User: The target is a transcriptional regulator with an XRE-family HTH domain, from Hyphomicrobiales.

Target sequence: MKSLKDWREGKGWNTQRLAEELGLDERSGAGTVWRWETGRSRPDADVVAKIAEITGGAVTAHDMHLTRLAFLQVKSPSAGVAA

Starting nanobody, numbered sequentially like the target: EVQLQASGGGLVQAGGSLRLSCAASGRTSSIYLTAWFRQAPGKEREFVTAIRRRSGSTSYTDSVKGRFTISRDNAKNTVYLEMNSLKPEDTAVYYCATVDADPEEFNGGEAWFDYWGQGTQVTVSS

Co-folded model of the target and the binder:
């Protein structure tokens, strides 16, 4: 289980709970987590490190990178993945 | 790949009415949720109302319930906001926004939206 979304759901957490564990703003955090989990946004390096810490290494920087790449491929399938 | 055009704003006296339109173009068949946000001078942008494209189910912030009605015309790829009983505190730039995935945990936050229109000014004089 390598995606942040799958890890979070495996814990029984909603996006707001993960946002709280990451120290994100109460108002905006759930949507921000959702953007990261879907690859709509890429978290900065310090957030990637915190995700790896919280998940005990189950979700790595590489996993977050692959999530972002998968989104870009869906958005532009004829151009290829982040070619 | 969705472009949004918000229109219909203007100057109106308190108690008056306006209808805003949000016309979508591009890959509009992928739209799941459309919302209106507004930003008054010096304030953060705030959620006003949303409508789901397929079901038509709606939500409203408390301060506009009973006065504003969101609706959609899927054939025209347009979402409307009927604003009645307008108050000076409704003065703001109104923005429409959409997302092309189902945000089941949607809570009125801006981060849930991918595409934003340019705003249309609504000014309500006393």
């Amino acid at each position: 289980m390598k995606s942040l979304k799958d890890w979070r759901e495996g814990k029984g957490w909603n996006t707001q709970r993960l946002a709280e564990e990451l120290g994100l703003d109460e108002r905006s955090g759930a949507g921000t987590v959702w953007r990261w989990e879907t690859g709509r946004s890429r978290p900065d390096a310090d957030v990637v490190a915190k995700i790896a810490e919280i998940t005990g290494g189950a979700v790595t920087a590489h996993d977050m990178h692959l999530t972002r790449l998968a989104f870009l491929q869906v958005k532009s399938p004829s151009a290829g993945v982040a070619a | 790949e969705v472009q949004l055009q918000a229109s219909g704003g203007g100057l109106v006296q308190a108690g008056g009415s306006l209808r805003l339109s949000c016309a979508a173009s591009g890959r509009t068949s992928s739209i799941y949720l459309t919302a209106w946000f507004r930003q008054a001078p010096g304030k953060e942008r705030e959620f006003v109302t949303a409508i789901r494209r397929r079901s038509g189910s709606t939500s409203y912030t408390d301060s506009v319930k009973g006065r504003f009605t969101i609706s959609r015309d899927n054939a025209k790829n347009t979402v409307y906001l009927e604003m009645n009983s307008l108050k000076p505190e409704d003065t703001a730039v109104y923005y429409c926004a959409t997302v092309d995935a189902d945000p089941e945990e949607f809570n009125g936050g801006e981060a849930w939206f991918d595409y934003w229109g340019q705003g249309t000014q609504v000014t309500v004089s006393s």

Reply: Every structure and binding effect here is a model's prediction, with no experiment behind it.

User: Does V99I, in the binder's CDR3, cost us any binding?

Reply: Yes, predicted binding falls. V99 rests against target W34, whereas the isoleucine variant has no reliable placement. Room beside that ring may be limited, and V99 stays.

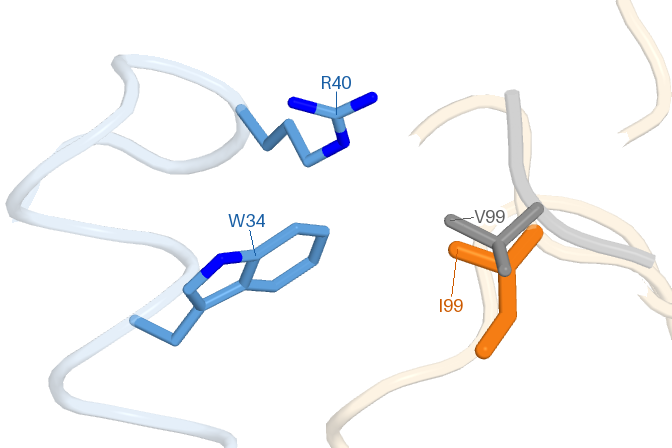
V99I near target W34 and R40, with the old side chain gray, the new one orange and target residues blue. The close-ups each come from a single predicted structure, whose polar contacts are dashed; the description keeps to bonds found in a majority of the models.

User: So if I introduce A111L in CDR3, does binding go down?

Reply: No, it is predicted to rise, and A111L is carried forward. Alanine touches target G31 and makes a backbone hydrogen bond to R35. Leucine keeps both and adds packing against T32 and R35, probably covering this helical surface more fully, although binder F113 loses its backbone bond to R35.

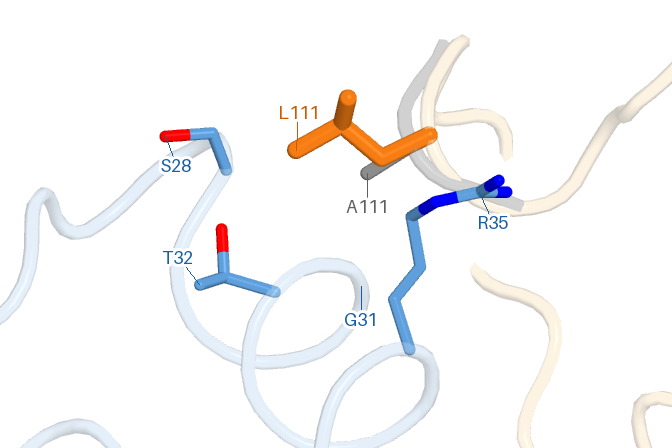
A111L beside target S28, G31, T32 and R35.

User: Is A101E+D102N, in CDR3, better, worse or the same as the best design so far?

Reply: Far worse, by prediction. Binder A101 only grazes target W34 and R40, and binder D102 has no lasting partner, so their contacts don't explain why the variant cannot be placed confidently.

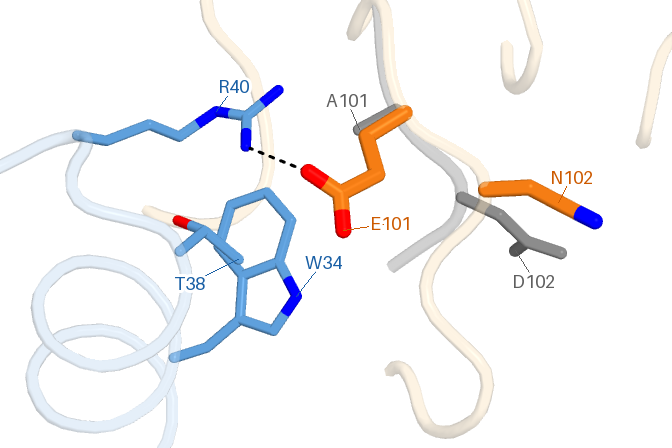
A101E+D102N near target W34, T38 and R40.

User: Up, down or flat: how does A101E+E105D affect binding?

Reply: About flat in the model, so neither is kept. E101 packs against target W34 and forms a salt bridge with R40, while binder D100 loses its own. Shortening CDR3's E105 preserves hydrogen bonds to target T15 but gives up the R8 bridge and N14 packing. Binder E104 gains a bridge to target K5 but nears the like-charged E9. Gains and losses may cancel.

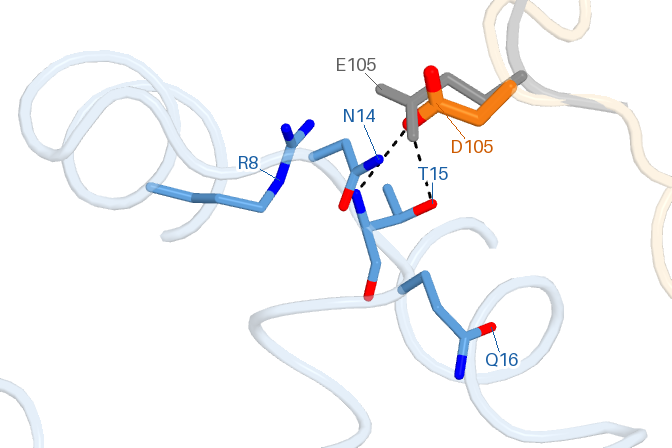
E105D with target R8, N14, T15 and Q16.

User: Does A101G+E105G strengthen the binder's hold?

Reply: No, predicted binding is much weaker, with no dependable pose. Glycine removes the E105 side chain that engages target R8, N14 and T15, and two glycines may also loosen the loop.

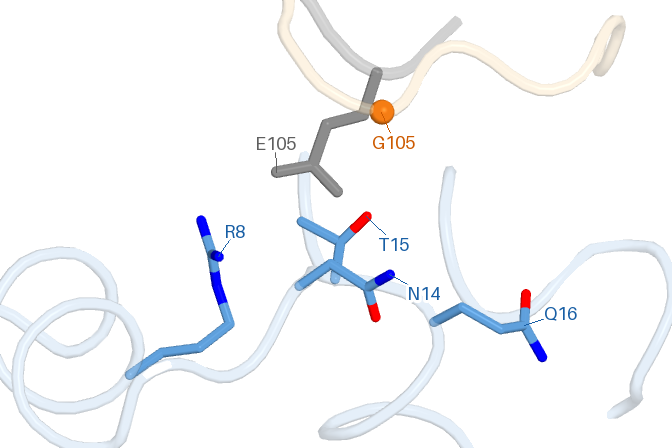
E105G with target R8, N14, T15 and Q16.

User: Is A101G+F113M enhancing, neutral or detrimental for affinity?

Reply: Detrimental, as modelled. M113 in CDR3 makes a backbone hydrogen bond to target R35, which F113 only brushes, and G101 still grazes R40. But binder D100 and D114 lose bridges to R40 and R35 respectively, and binder P103 leaves target W34, suggesting a shifted loop.

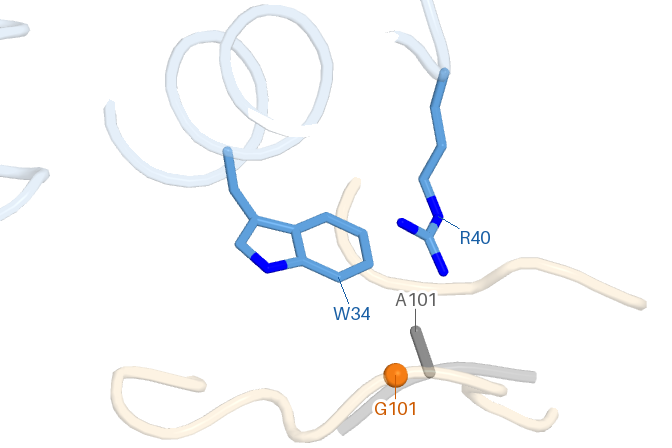
A101G near target W34 and R40.

User: Does E105D+L111D cost us anything?

Reply: Yes, a great deal of predicted binding, and no credible pose remains. E105D is tolerated alongside A101E, so suspicion falls on putting a charge where leucine packs against target G31, T32 and R35, though this round doesn't isolate it.

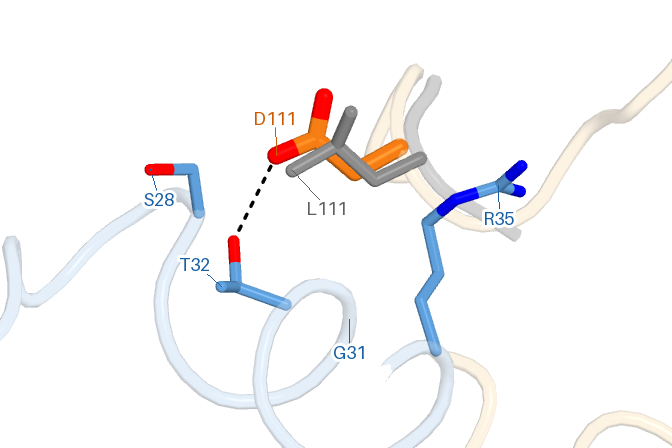
L111D beside target S28, G31, T32 and R35.

User: If I introduce E105R+L111F, does binding go down?

Reply: Yes, it drops sharply in the prediction, leaving the placement uncertain. Arginine could repel target R8, the former partner of E105, and a rigid ring may not fit leucine's spot against the helix.

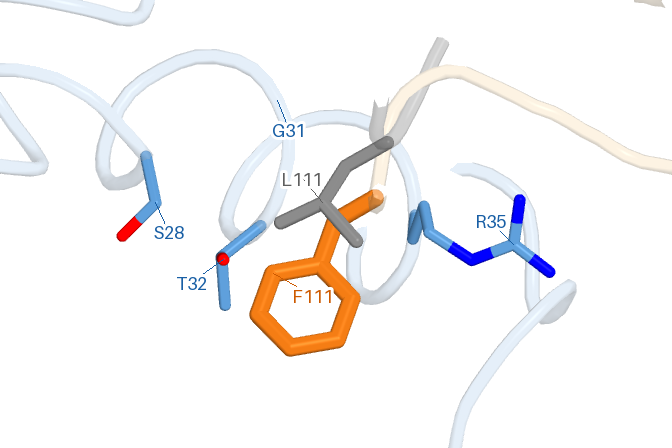
L111F beside target S28, G31, T32 and R35.

User: Is L111W+D114L better, worse or the same?

Reply: Predicted to be far worse, with no convincing bound arrangement. CDR3's D114 bridges target R35 and R40, which leucine cannot do, while tryptophan adds considerable bulk near G31. Either could be responsible.

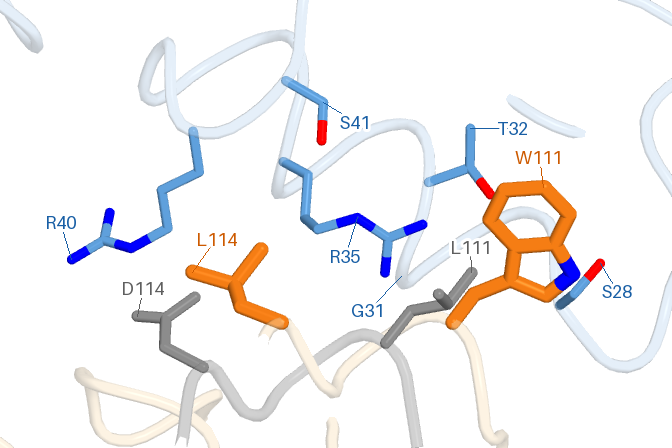
L111W+D114L with target G31, T32, R35 and R40.

User: Up, down or flat for N107D+D114N?

Reply: Far down, the model says, and the pose is unresolved. CDR3's N107 only skims target Q16, R27 and A30. D114N removes the charge that pairs with R35 and R40, a plausible cause, but N107D may contribute.

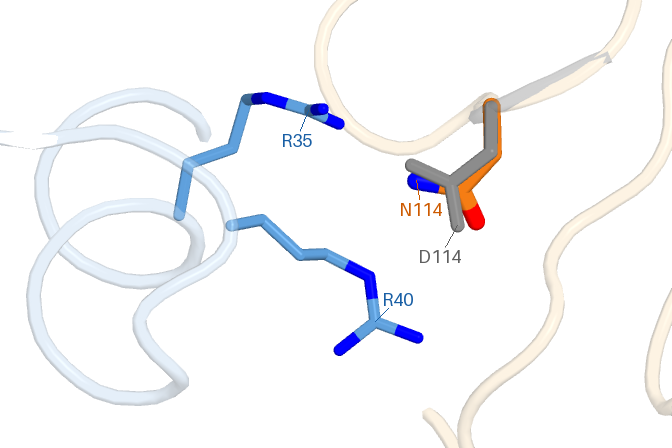
D114N, overlaid on the earlier design's pose, with target R35 and R40.

User: Does A101D+F113L strengthen the hold?

Reply: Yes, predicted binding strengthens, and both join A111L in the best design so far. D101 turns a glancing contact into a salt bridge with target R40. L113, like phenylalanine, hardly meets R35, and binder P103 loses its packing on target W34. The bridge is a likely benefit, though neither mutation is tried alone.

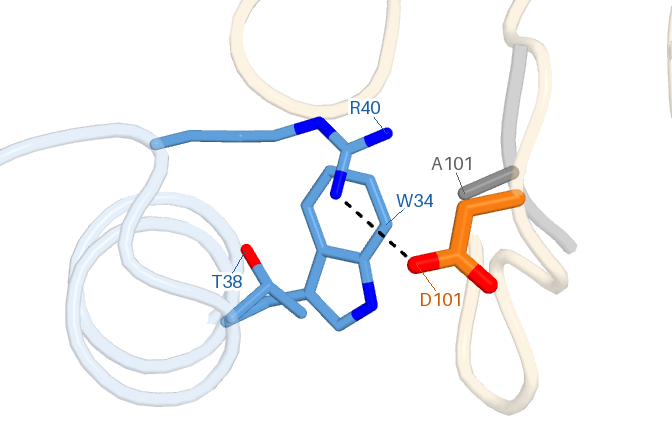
A101D near target W34, T38 and R40.

User: How would you classify G109H: enhancing, neutral or detrimental?

Reply: Roughly neutral for computed affinity, so it isn't adopted in this round. This CDR3 glycine has no stable contact, while histidine lies against target R27 and S28. Meanwhile binder L111 trades target T32 for S28, and binder D100 loses a bridge to target K75, perhaps offsetting the gain.

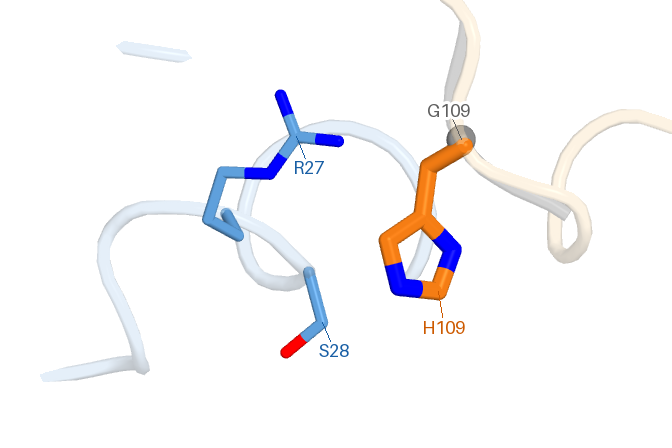
G109H beside target R27 and S28.

User: Does V99A+L111F cost us binding?

Reply: Yes, the predicted loss is large, with no trustworthy pose. Alanine offers target W34 less surface than valine, and phenylalanine may crowd the helix around G31.

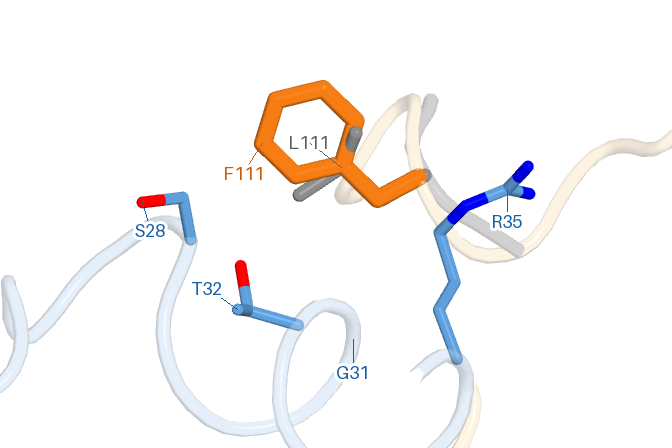
L111F near target S28, G31, T32 and R35.

User: If I introduce L111Y alone, does binding go down?

Reply: Yes, steeply, in the model. Tyrosine keeps the backbone bond to target R35 and touches S28 and G31, but lacks leucine's packing against T32 and R35. A flat ring seems a poor match here.

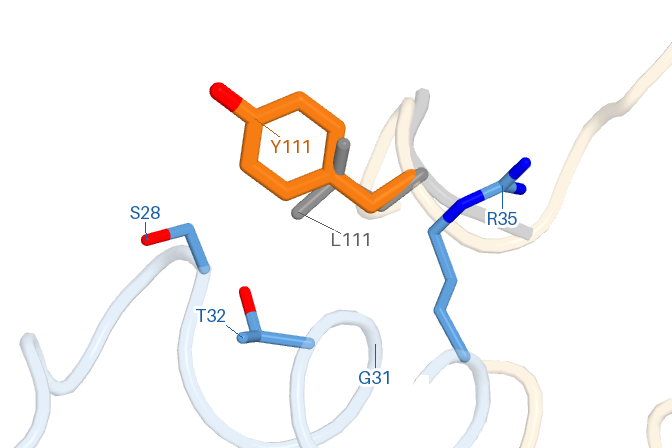
L111Y beside target S28, G31, T32 and R35.

User: Is L111V better, worse or the same?

Reply: Far worse, as predicted. Valine retains the target G31 and R35 contacts but misses T32, and binder E105 loses its bridge to target R8. Being hydrophobic is apparently not enough without leucine's reach and shape.

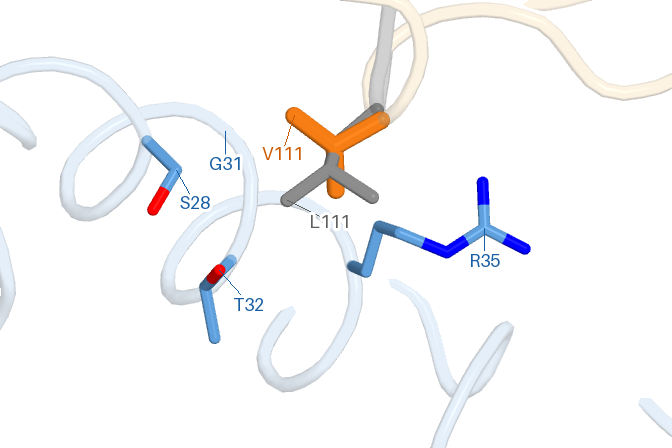
L111V beside target S28, G31, T32 and R35.

User: Up, down or flat for E105D+G109H?

Reply: Up, by prediction, and both are kept. D105 holds the hydrogen bonds to target T15 while releasing R8 and N14, and H109 adds packing against target R27 and S28. Binder E104 takes over the R8 bridge, binder D102's backbone bonds to target W34, and binder N107 bonds to target R27's backbone. L111 loses target T32, so that contact alone cannot explain leucine's advantage. Since G109H alone is flat, the pair may work by resettling the loop.

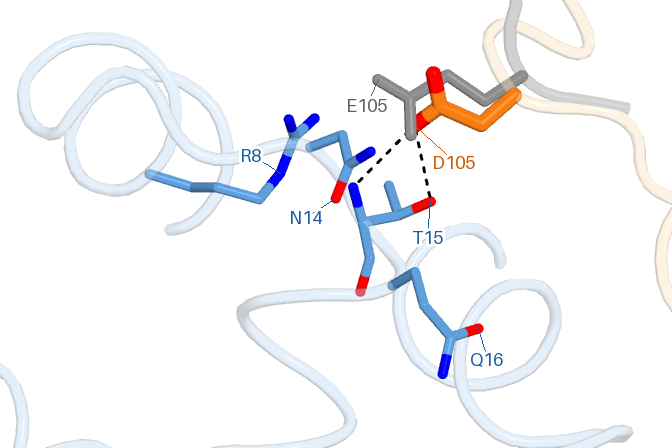
E105D near target R8, N14, T15 and Q16.

User: Does R27Y+P103Y in the binder strengthen its hold?

Reply: No, modelled binding is much weaker. The binder's position 27, in CDR1, has no steady contact either way. In CDR3, P103 just brushes target W34, whereas tyrosine packs against K5, T15, W34 and T38 and hydrogen bonds to E37. However, binder E104 loses its bridges to target K5 and R8, and binder D102 its bond to W34. The ring may displace more than it supplies, though R27Y cannot be excluded.

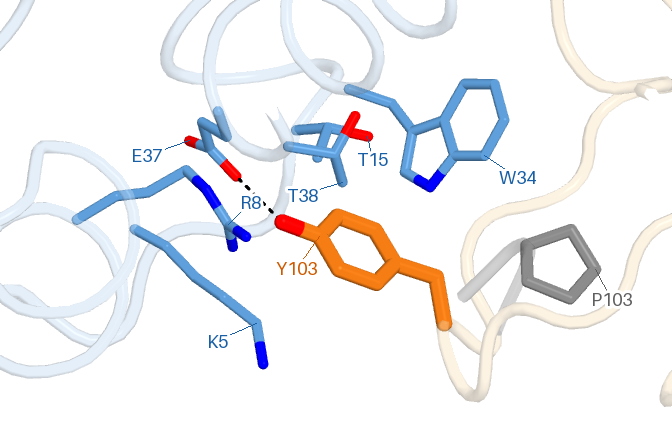
P103Y among target K5, R8, T15, W34, E37 and T38.

User: Which design is best overall?

Reply: A101D+E105D+G109H+A111L+F113L, which has a confidently modelled interface and is predicted to bind far better than the start.

Its sequence: EVQLQASGGGLVQAGGSLRLSCAASGRTSSIYLTAWFRQAPGKEREFVTAIRRRSGSTSYTDSVKGRFTISRDNAKNTVYLEMNSLKPEDTAVYYCATVDDDPEDFNGHELWLDYWGQGTQVTVSS

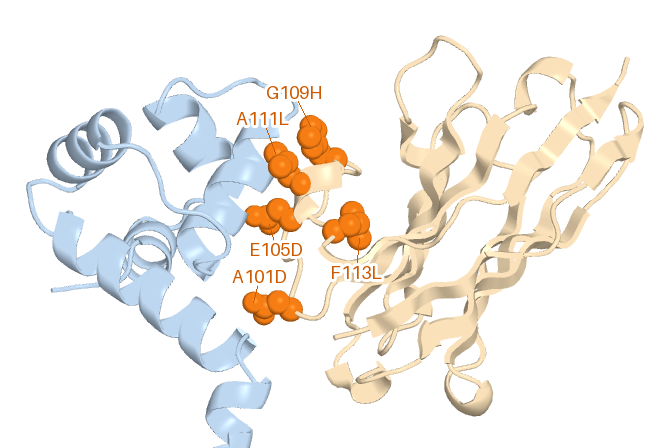
The final complex, with the target pale blue, the binder pale orange and the mutated side chains as orange spheres.

User: What does this target want from a binder?

Reply: The predictions favor an acidic CDR3 around a closely fitted hydrophobic patch. Binder D100, D101 and D114 all pair with target R40, with D100 also reaching K75 and D114 reaching R35. Binder E104 pairs with target K5 and R8, and binder D105 hydrogen bonds to target T15, a favorable choice when H109 lies against target R27 and S28.

For packing, they favor valine at 99 against target W34 and leucine at 111 against G31 and R35. Binder W112, never varied, covers target A30, G31 and W34.

They argue against isoleucine at 99 and alanine, valine or tyrosine at 111. From paired mutations, and so less certainly, they also discourage other rings or aspartate at 111, removing the acid at 102, 105 or 114, glycine at 101 and tyrosine at 103.